User: The target is a CDI immunity protein domain-containing protein from Helicobacter.

Target sequence: MWYDKEYNEDNKGNMRWEFEIWNFGYSDAFDYCKDIWLAFGYNIIVGEHIDYVETLVWFFSIDDLPCMWCFNDYPPYQYVTLCTRETEENLKRLEEYVKVIVDELNKCVKNNEIEPLM

Starting nanobody: EVQLVESGGGVVQPGGSLRLSCAASGFRFRRYLLYWYRQAAGIERELIASIFNDDIINYVKSVKGRFTISRDNSENTMYLQMNSLRAEDTGLYYCAKLRDAGDGVVNRNDPDSYYWGQGTLVTVSS

Folding the sequences together gives this model.
């Protein structure tokens, strides 16, 4: 697994930074990563979710940082983004949280606990 | 339906040992972070240990070095080995699992965000 930091347009035409997580998981990926963050001692609060036909969205906070996790079904990939101001500090915090789960996901693959997408 | 059933509680002298079990069903056991909590009379439940896998295990300071959490994914069972028991370890011991993200609001500090077992009583007395 790896992640890409991309500056993308949302569905309303606004630009935002997104952390795209590749080669991992389907609709259950967020729950798995949530448990990894909790296991490392991060404070996670999961709020509302939105279920579209081909897209799932969860609103959550990690150590009081408001975020959104999105699963896109076709092609299958995950991304996480801020739900608050894109300050340099907030983007750096979010990127560090993403590094933690990507690193652990790669360890889980090496230990045969999960399989990558390809 | 998620079910958690604790067993192995009992009466033991200080310095003694007990092994608790948590039998789980109704979810993909190996994929979830699992918790042990305890509750002494008149106070709120206290987190004591958690396990994600063999490499990510956490203990509170008061039990670290004395208690060992483990899981057997083939038997859908989590364990708590308790050694060097003290009087302050007396209480009702619960295993727990947080609700899934799709099942509503999840907050690890909110008891209503968990599935709980019925608990197993541990009494440490002279």
């Amino acid at each position: 697994m790896w992640y890409d930091k991309e500056y993308n347009e949302d569905n309303k035409g606004n630009m935002r930074w997104e952390f795209e997580i590749w080669n991992f998981g389907y609709s259950d990926a967020f729950d798995y990563c949530k448990d990894i963050w909790l296991a490392f001692g991060y404070n996670i609060i999961v709020g509302e979710h939105i279920d579209y036909v081909e897209t799932l969205v969860w609103f959550f906070s990690i150590d009081d940082l408001p975020c959104m996790w999105c699963f896109n079904d076709y092609p299958p990939y995950q991304y996480v983004t801020l739900c608050t101001r894109e300050t340099e500090e907030n983007l750096k915090r979010l990127e560090e949280y993403v590094k933690v789960i990507v690193d652990e996901l790669n360890k889980c693959v090496k230990n045969n606990e999960i399989e990558p997408l390809m | 339906e998620v079910q958690l059933v604790e067993s192995g509680g009992g009466v033991v002298q200080p310095g003694g040992s007990l092994r608790l079990s948590c039998a789980a069903s109704g979810f993909r056991f190996r994929r979830y972070l699992l918790y042990w909590y305890r509750q002494a009379a008149g106070i709120e439940r206290e987190l004591i240990a958690s396990i994600f896998n063999d490499d990510i295990i956490n203990y509170v300071k008061s039990v670290k070095g004395r208690f060992t959490i483990s899981r057997d994914n083939s038997e859908n069972t989590m364990y708590l080995q308790m050694n060097s028991l003290r009087a302050e370890d007396t209480g009702l011991y619960y295993c727990a699992k947080l609700r899934d993200a799709g099942d509503g609001v999840v907050n690890r500090n909110d008891p209503d965000s968990y599935y709980w077992g019925q608990g197993t009583l541990v009494t440490v007395s002279s």

Model: All structures and effects described here are computed predictions, and none is confirmed by experiment.

User: Numbering each chain sequentially, what does N58I+A101F do to the nanobody?

Model: Predicted affinity falls sharply. In the starting binder, N58 hydrogen-bonds to the backbone of target A39, while A101 rests against target F30 and bonds through its backbone to target D31. The mutant has no reliable placement, so a lost bond and crowding are both possible causes.

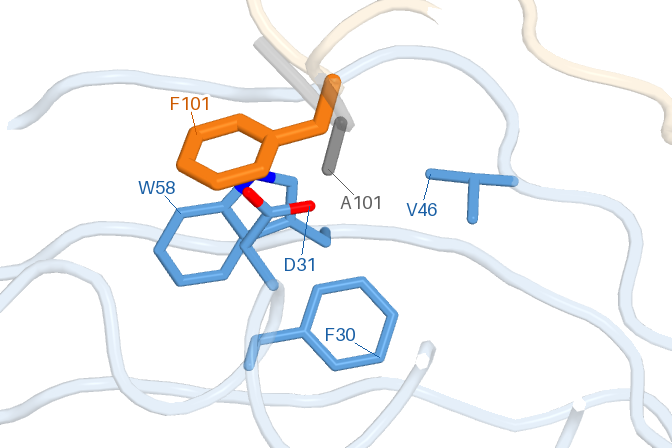
A101F beside target F30, D31 and W58, with the old side chain gray, the new one orange and target residues blue. The close-ups each come from a single predicted structure, whose polar contacts are dashed; some don't hold up in repeat predictions, and the text doesn't count them.

User: What about V105F+R108E?

Model: Predicted affinity rises, making this mutant the incumbent. In CDR3, V105 only grazes the target strand, whereas F105 lies against its I45 and G47. E108 touches target L38 as the arginine does, and binder N107 loses contact with target I45. Fuller strand coverage may help, but neither substitution is tested alone.

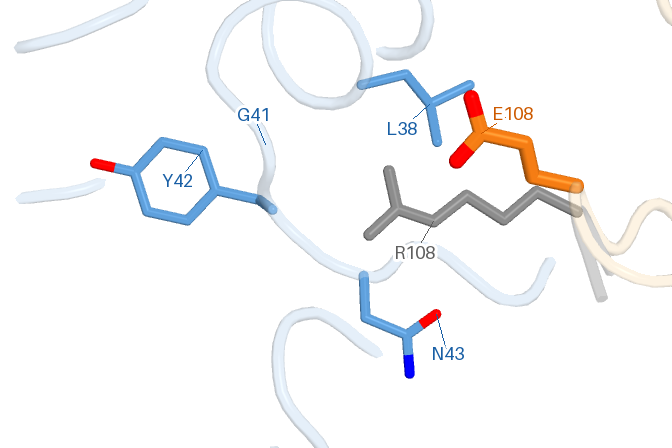
R108E near target L38, G41, Y42 and N43.

User: How does N53R+A101Y fare?

Model: It brings a large fall in predicted affinity. The incumbent's N53 hydrogen-bonds to target E104 and E113, and its A101 sits against target F30. Both replacements are much bigger and may not fit, though there is no dependable pose to check.

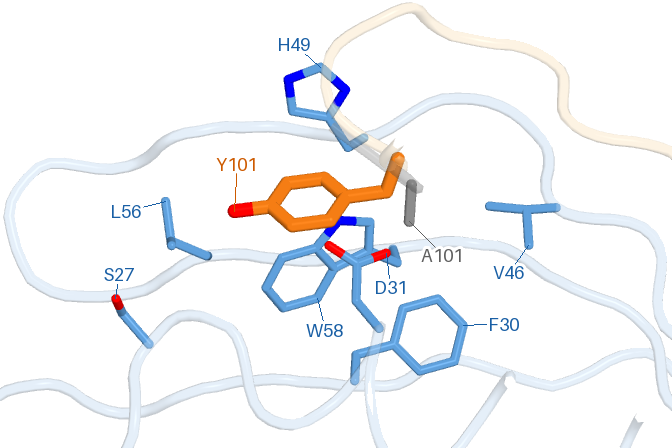
A101Y among target F30, D31, H49 and W58.

User: And A101F+G102Y+N107M?

Model: Again predicted affinity falls steeply, and the binding geometry is uncertain. Binder G102 and N107 only skim the target beforehand, while A101 is closely engaged. Every mutant so far with a ring at 101 fares badly, which suggests limited room beside target F30.

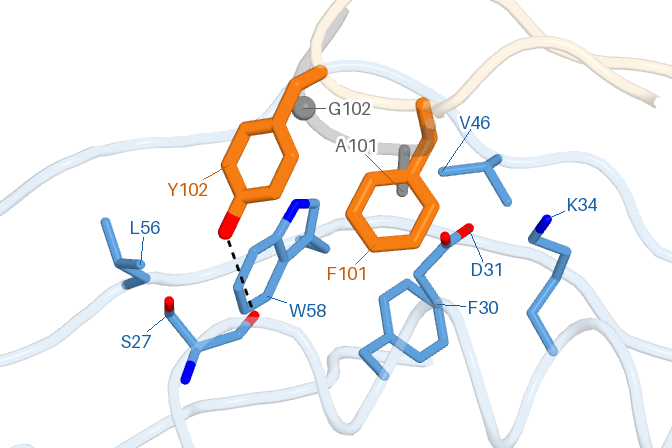
A101F+G102Y with target F30, D31, K34 and W58.

User: What happens with F52N+A101E+G102H?

Model: Predicted affinity falls far below the incumbent's, with no trustworthy pose. Binder F52 covers the target helix at Y32, D35, I36 and A39, a patch that a small polar asparagine probably fills poorly. Glutamate at 101 could also repel target D31.

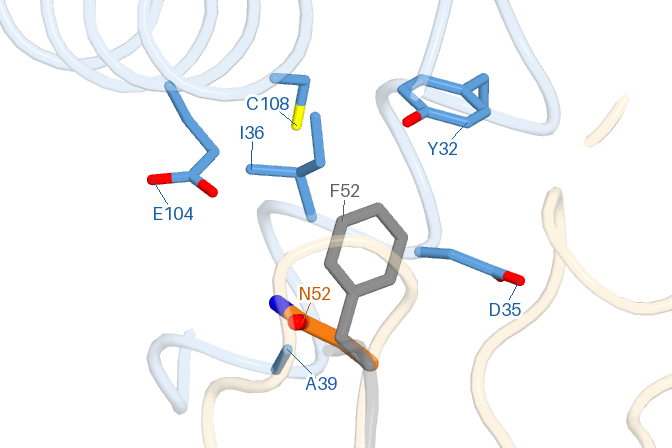
F52N laid onto the incumbent's pose, near target Y32, D35, I36 and A39.

User: What does R28T+D55Y+I56V+G102S do?

Model: Predicted affinity rises, and all four substitutions carry forward. Binder D55 hardly reaches the target, but Y55 hydrogen-bonds to target E104 and leans on E104 and K107. The shorter V56 keeps target A39 and F40 while giving up E104. T28 has no stable contact, and S102 stays peripheral. Elsewhere, binder R30 gains a bond to the backbone of target E113, and N107 regains target I45. The tyrosine is a plausible contributor, though it is not isolated.

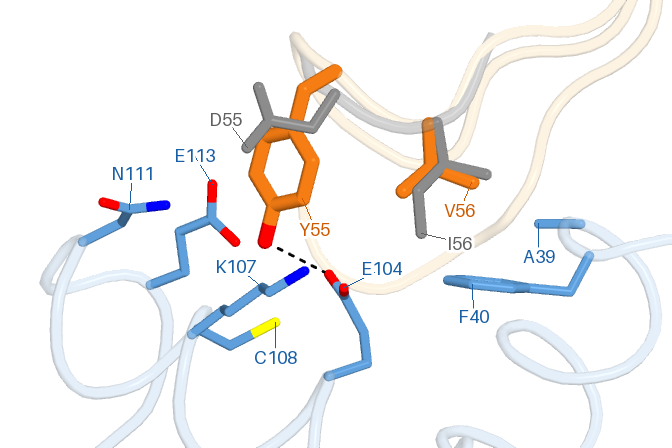
I56V+D55Y beside target A39, F40, E104 and K107.

User: How about Y55D+V56I+F105T?

Model: This time predicted affinity falls. I56 recovers contact with target E104 and T105 touches target G47, but D55 loses the tyrosine's hydrogen bond and packing. An aspartate near target E104 may also be electrostatically unwelcome.

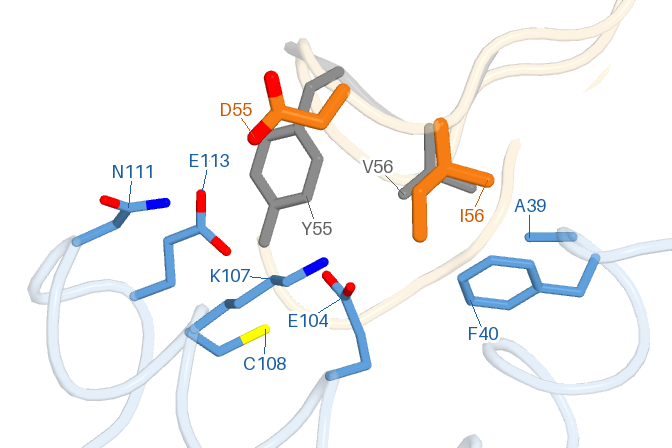
V56I+Y55D beside target F40, E104, K107 and N111.

User: And L33I+Y35T+L98Y?

Model: A steep fall in predicted affinity follows. I33 keeps the backbone bond to target D35 but loses leucine's contact with target L38, and T35 loses a faint contact there too. Y98 now presses on L38, apparently without compensating. Side-chain shape at 33 may matter, since isoleucine branches closer to the backbone.

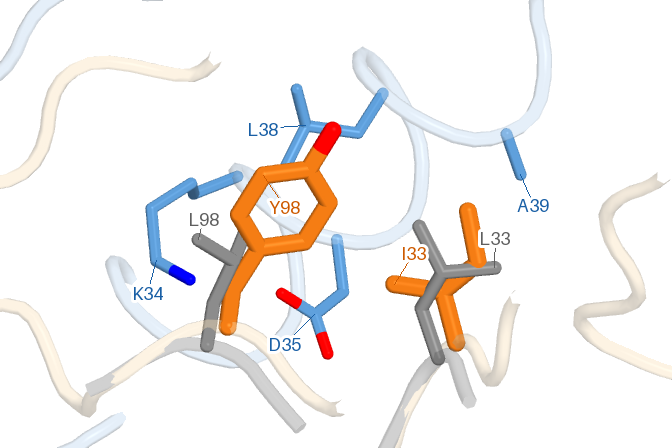
L33I+L98Y against target K34, D35, L38 and A39.

User: What comes of Y32N+Y35N+N58Y+D100F?

Model: Predicted affinity falls heavily. The mutant removes an acid close to target D31, which might seem helpful, but it also replaces two lightly touching tyrosines and the asparagine that bonds to target A39. With no credible complex, the cause stays open.

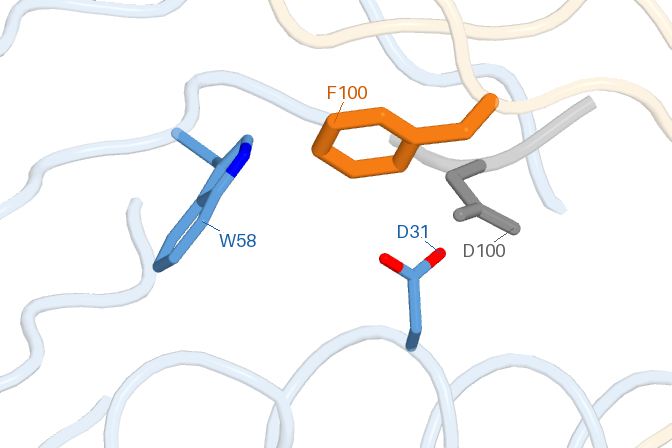
D100F laid onto the incumbent's pose, near target D31 and W58.

User: What about F52V+R99K?

Model: Predicted affinity falls a long way. V52 only brushes target D35 and A39, losing the ring's broad contact with the helix, while K99 is as marginal as the arginine. New contacts appear elsewhere, including from CDR3 to target W58, so the missing ring is the likelier cause.

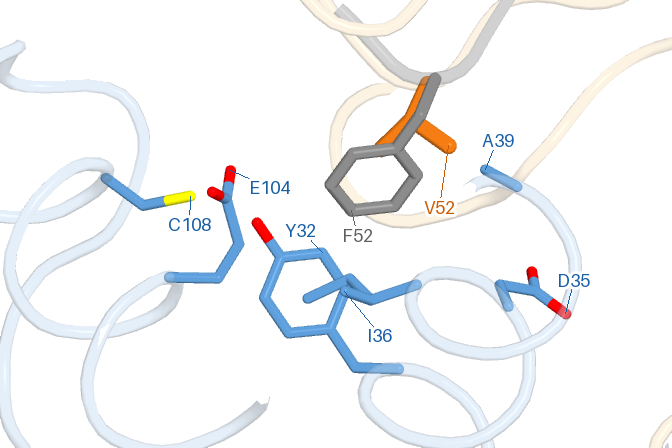
F52V facing target Y32, D35, I36 and A39.

User: How does R31Y+E108I compare?

Model: It lowers predicted affinity. Y31 lies against target Y32 and I114 but cannot replace arginine's salt bridge to target D28. Position 108 touches target L38 either way, which points toward the lost charge pair.

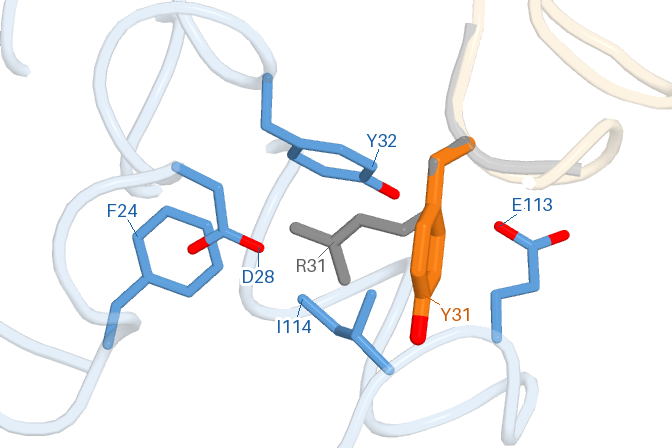
R31Y near target D28, Y32 and I114.

User: And L33V+F52M+Y55R+V106L?

Model: Predicted affinity falls sharply, and no convincing pose emerges. All these binder positions are engaged in the incumbent: L33 and F52 on the helix around target D35, Y55 at target E104, and V106 paired backbone to backbone with target V46. The damage cannot be assigned to any one.

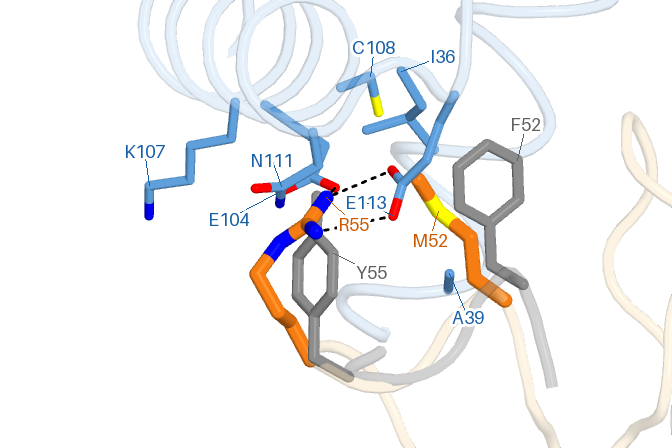
F52M+Y55R with target I36, A39, E104 and K107.

User: What does A101S+F105T do?

Model: Predicted affinity holds about level, so the incumbent stays. S101 keeps alanine's contacts and adds hydrogen bonds to target D31 and W58, perhaps only repaying the cost of taking its hydroxyl out of water. T105 grazes target V46 and G47, as F105 does in this incumbent. A small residue at 101 appears to be tolerated.

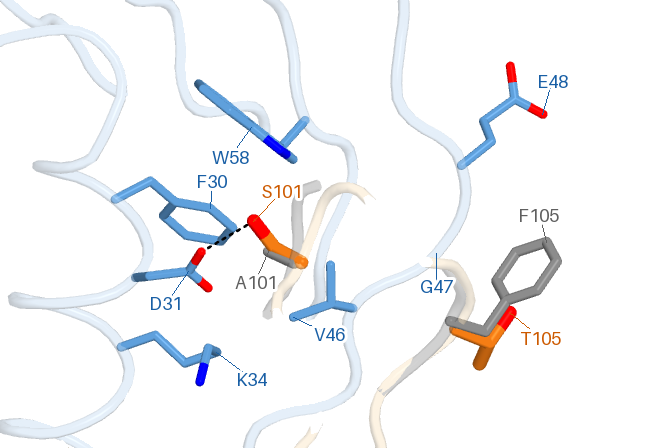
A101S+F105T near target F30, D31, G47 and W58.

User: What about R31Y+Y32S+Y55D+F105T?

Model: The fall in predicted affinity is large. The binder shifts, and none of the new residues holds a stable contact. The salt bridge to target D28 and the bonds from binder Y55 and R30 all disappear, suggesting that too many anchors go at once.

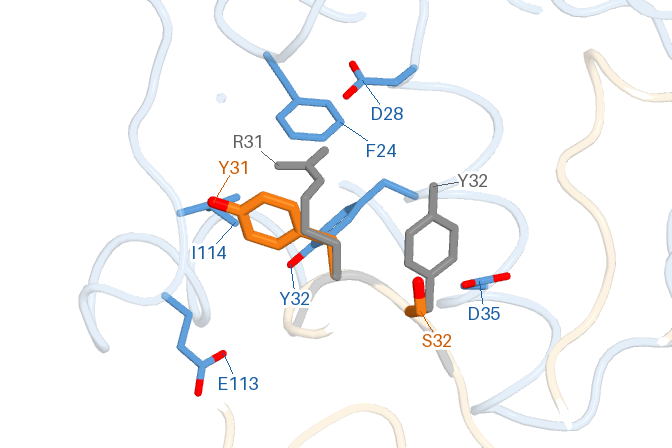
R31Y+Y32S near target D28, Y32 and D35.

User: How does F52W+N53H+S102Y fare?

Model: Predicted affinity falls. W52 covers the same helix residues as phenylalanine, and H53 trades a hydrogen bond with target E104 for one with target Y32. Y102 gains a backbone bond to target H49 and contact with target H49 and L56. These contacts look no poorer and do not explain the result.

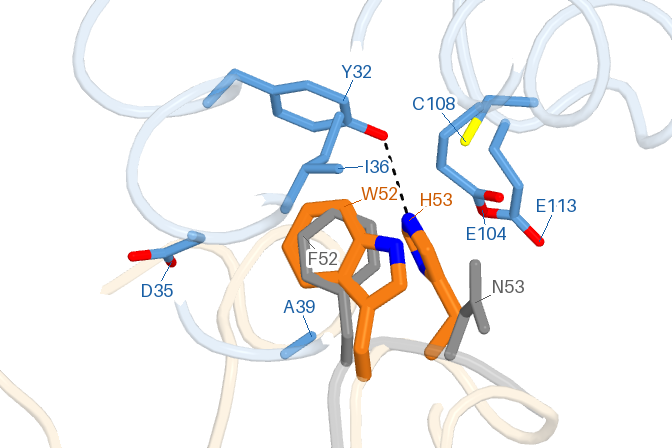
F52W+N53H beside target Y32, I36, E104 and E113.

User: And R30S+Y32R+R99L?

Model: Predicted affinity rises, and this mutant becomes the incumbent. Binder Y32 only brushes target D35, whereas R32 forms a salt bridge with target D28, joining binder R31 at that acid. S30 gives up the bond to target E113, and L99 remains marginal. Binder R31 and A101 also gain contact with target Y26 and W58, respectively. The added charge pair is the most evident explanation, though its share is unknown.

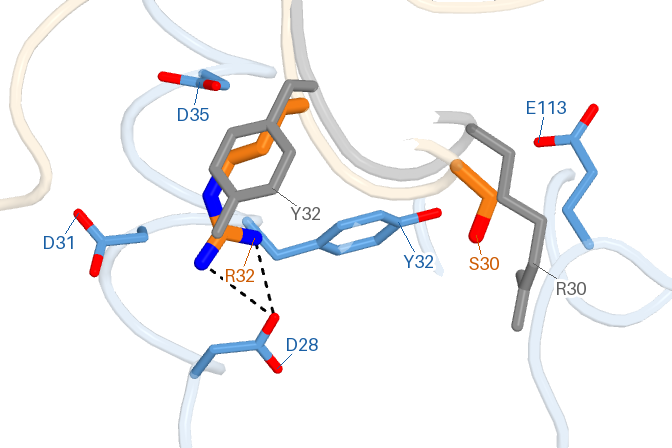
Y32R+R30S near target D28, D35 and E113.

User: What happens with R31N+E108Y?

Model: There is a fall in predicted affinity. N31 still touches target Y32 but loses target Y26 and the bridge to D28, and binder R32 no longer packs against that acid. Y108 keeps target L38. As with tyrosine, a neutral residue at 31 seems a poor exchange.

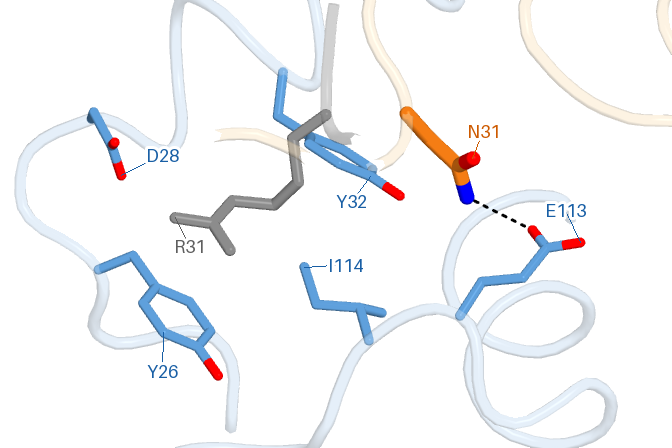
R31N beside target Y26, D28 and Y32.

User: What about T28H+R32Y+D100N?

Model: Here predicted affinity falls. Tyrosine at binder position 32 loses the salt bridge to target D28, and H28 makes no lasting contact. N100 removes the like-charge pairing with target D31, but any benefit is outweighed. This supports a role for R32 without isolating it.

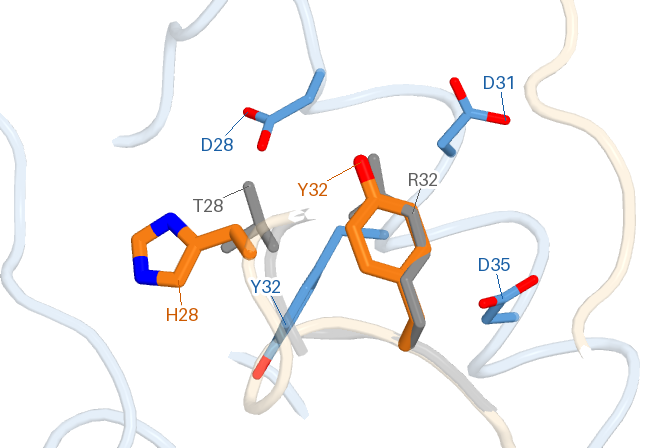
R32Y+T28H near target D28, D31, Y32 and D35.

User: Which design comes out best, and what does this target want?

Model: The best carries R28T+R30S+Y32R+D55Y+I56V+R99L+G102S+V105F+R108E, with predicted affinity far above that of the start.

Final sequence: EVQLVESGGGVVQPGGSLRLSCAASGFTFSRRLLYWYRQAAGIERELIASIFNDYVINYVKSVKGRFTISRDNSENTMYLQMNSLRAEDTGLYYCAKLLDASDGFVNENDPDSYYWGQGTLVTVSS

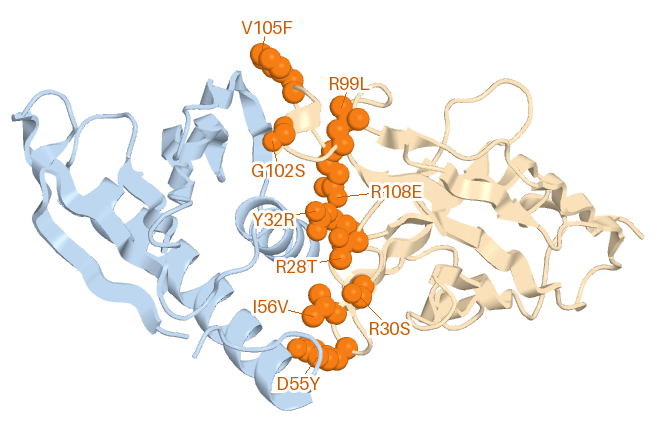
The final complex, with the target pale blue, the binder pale orange and side chains that differ from the start as orange spheres.

The predictions, all drawn from combined substitutions, favor arginines at binder positions 31 and 32 to pair with target D28. Along the target helix from Y32 to A39, they favor the binder's hydrophobic L33 and F52, with N58 bonding to the backbone of target A39. Near target E104 they prefer neutral hydrogen-bonding side chains, N53 and Y55. In CDR3 they favor alanine or serine at 101 against target F30, and they retain V106, whose backbone pairs with target V46.

They argue against bulky residues at binder position 101, losing the ring at 52, neutralizing 31 or 32, aspartate at 55, and isoleucine or valine at 33.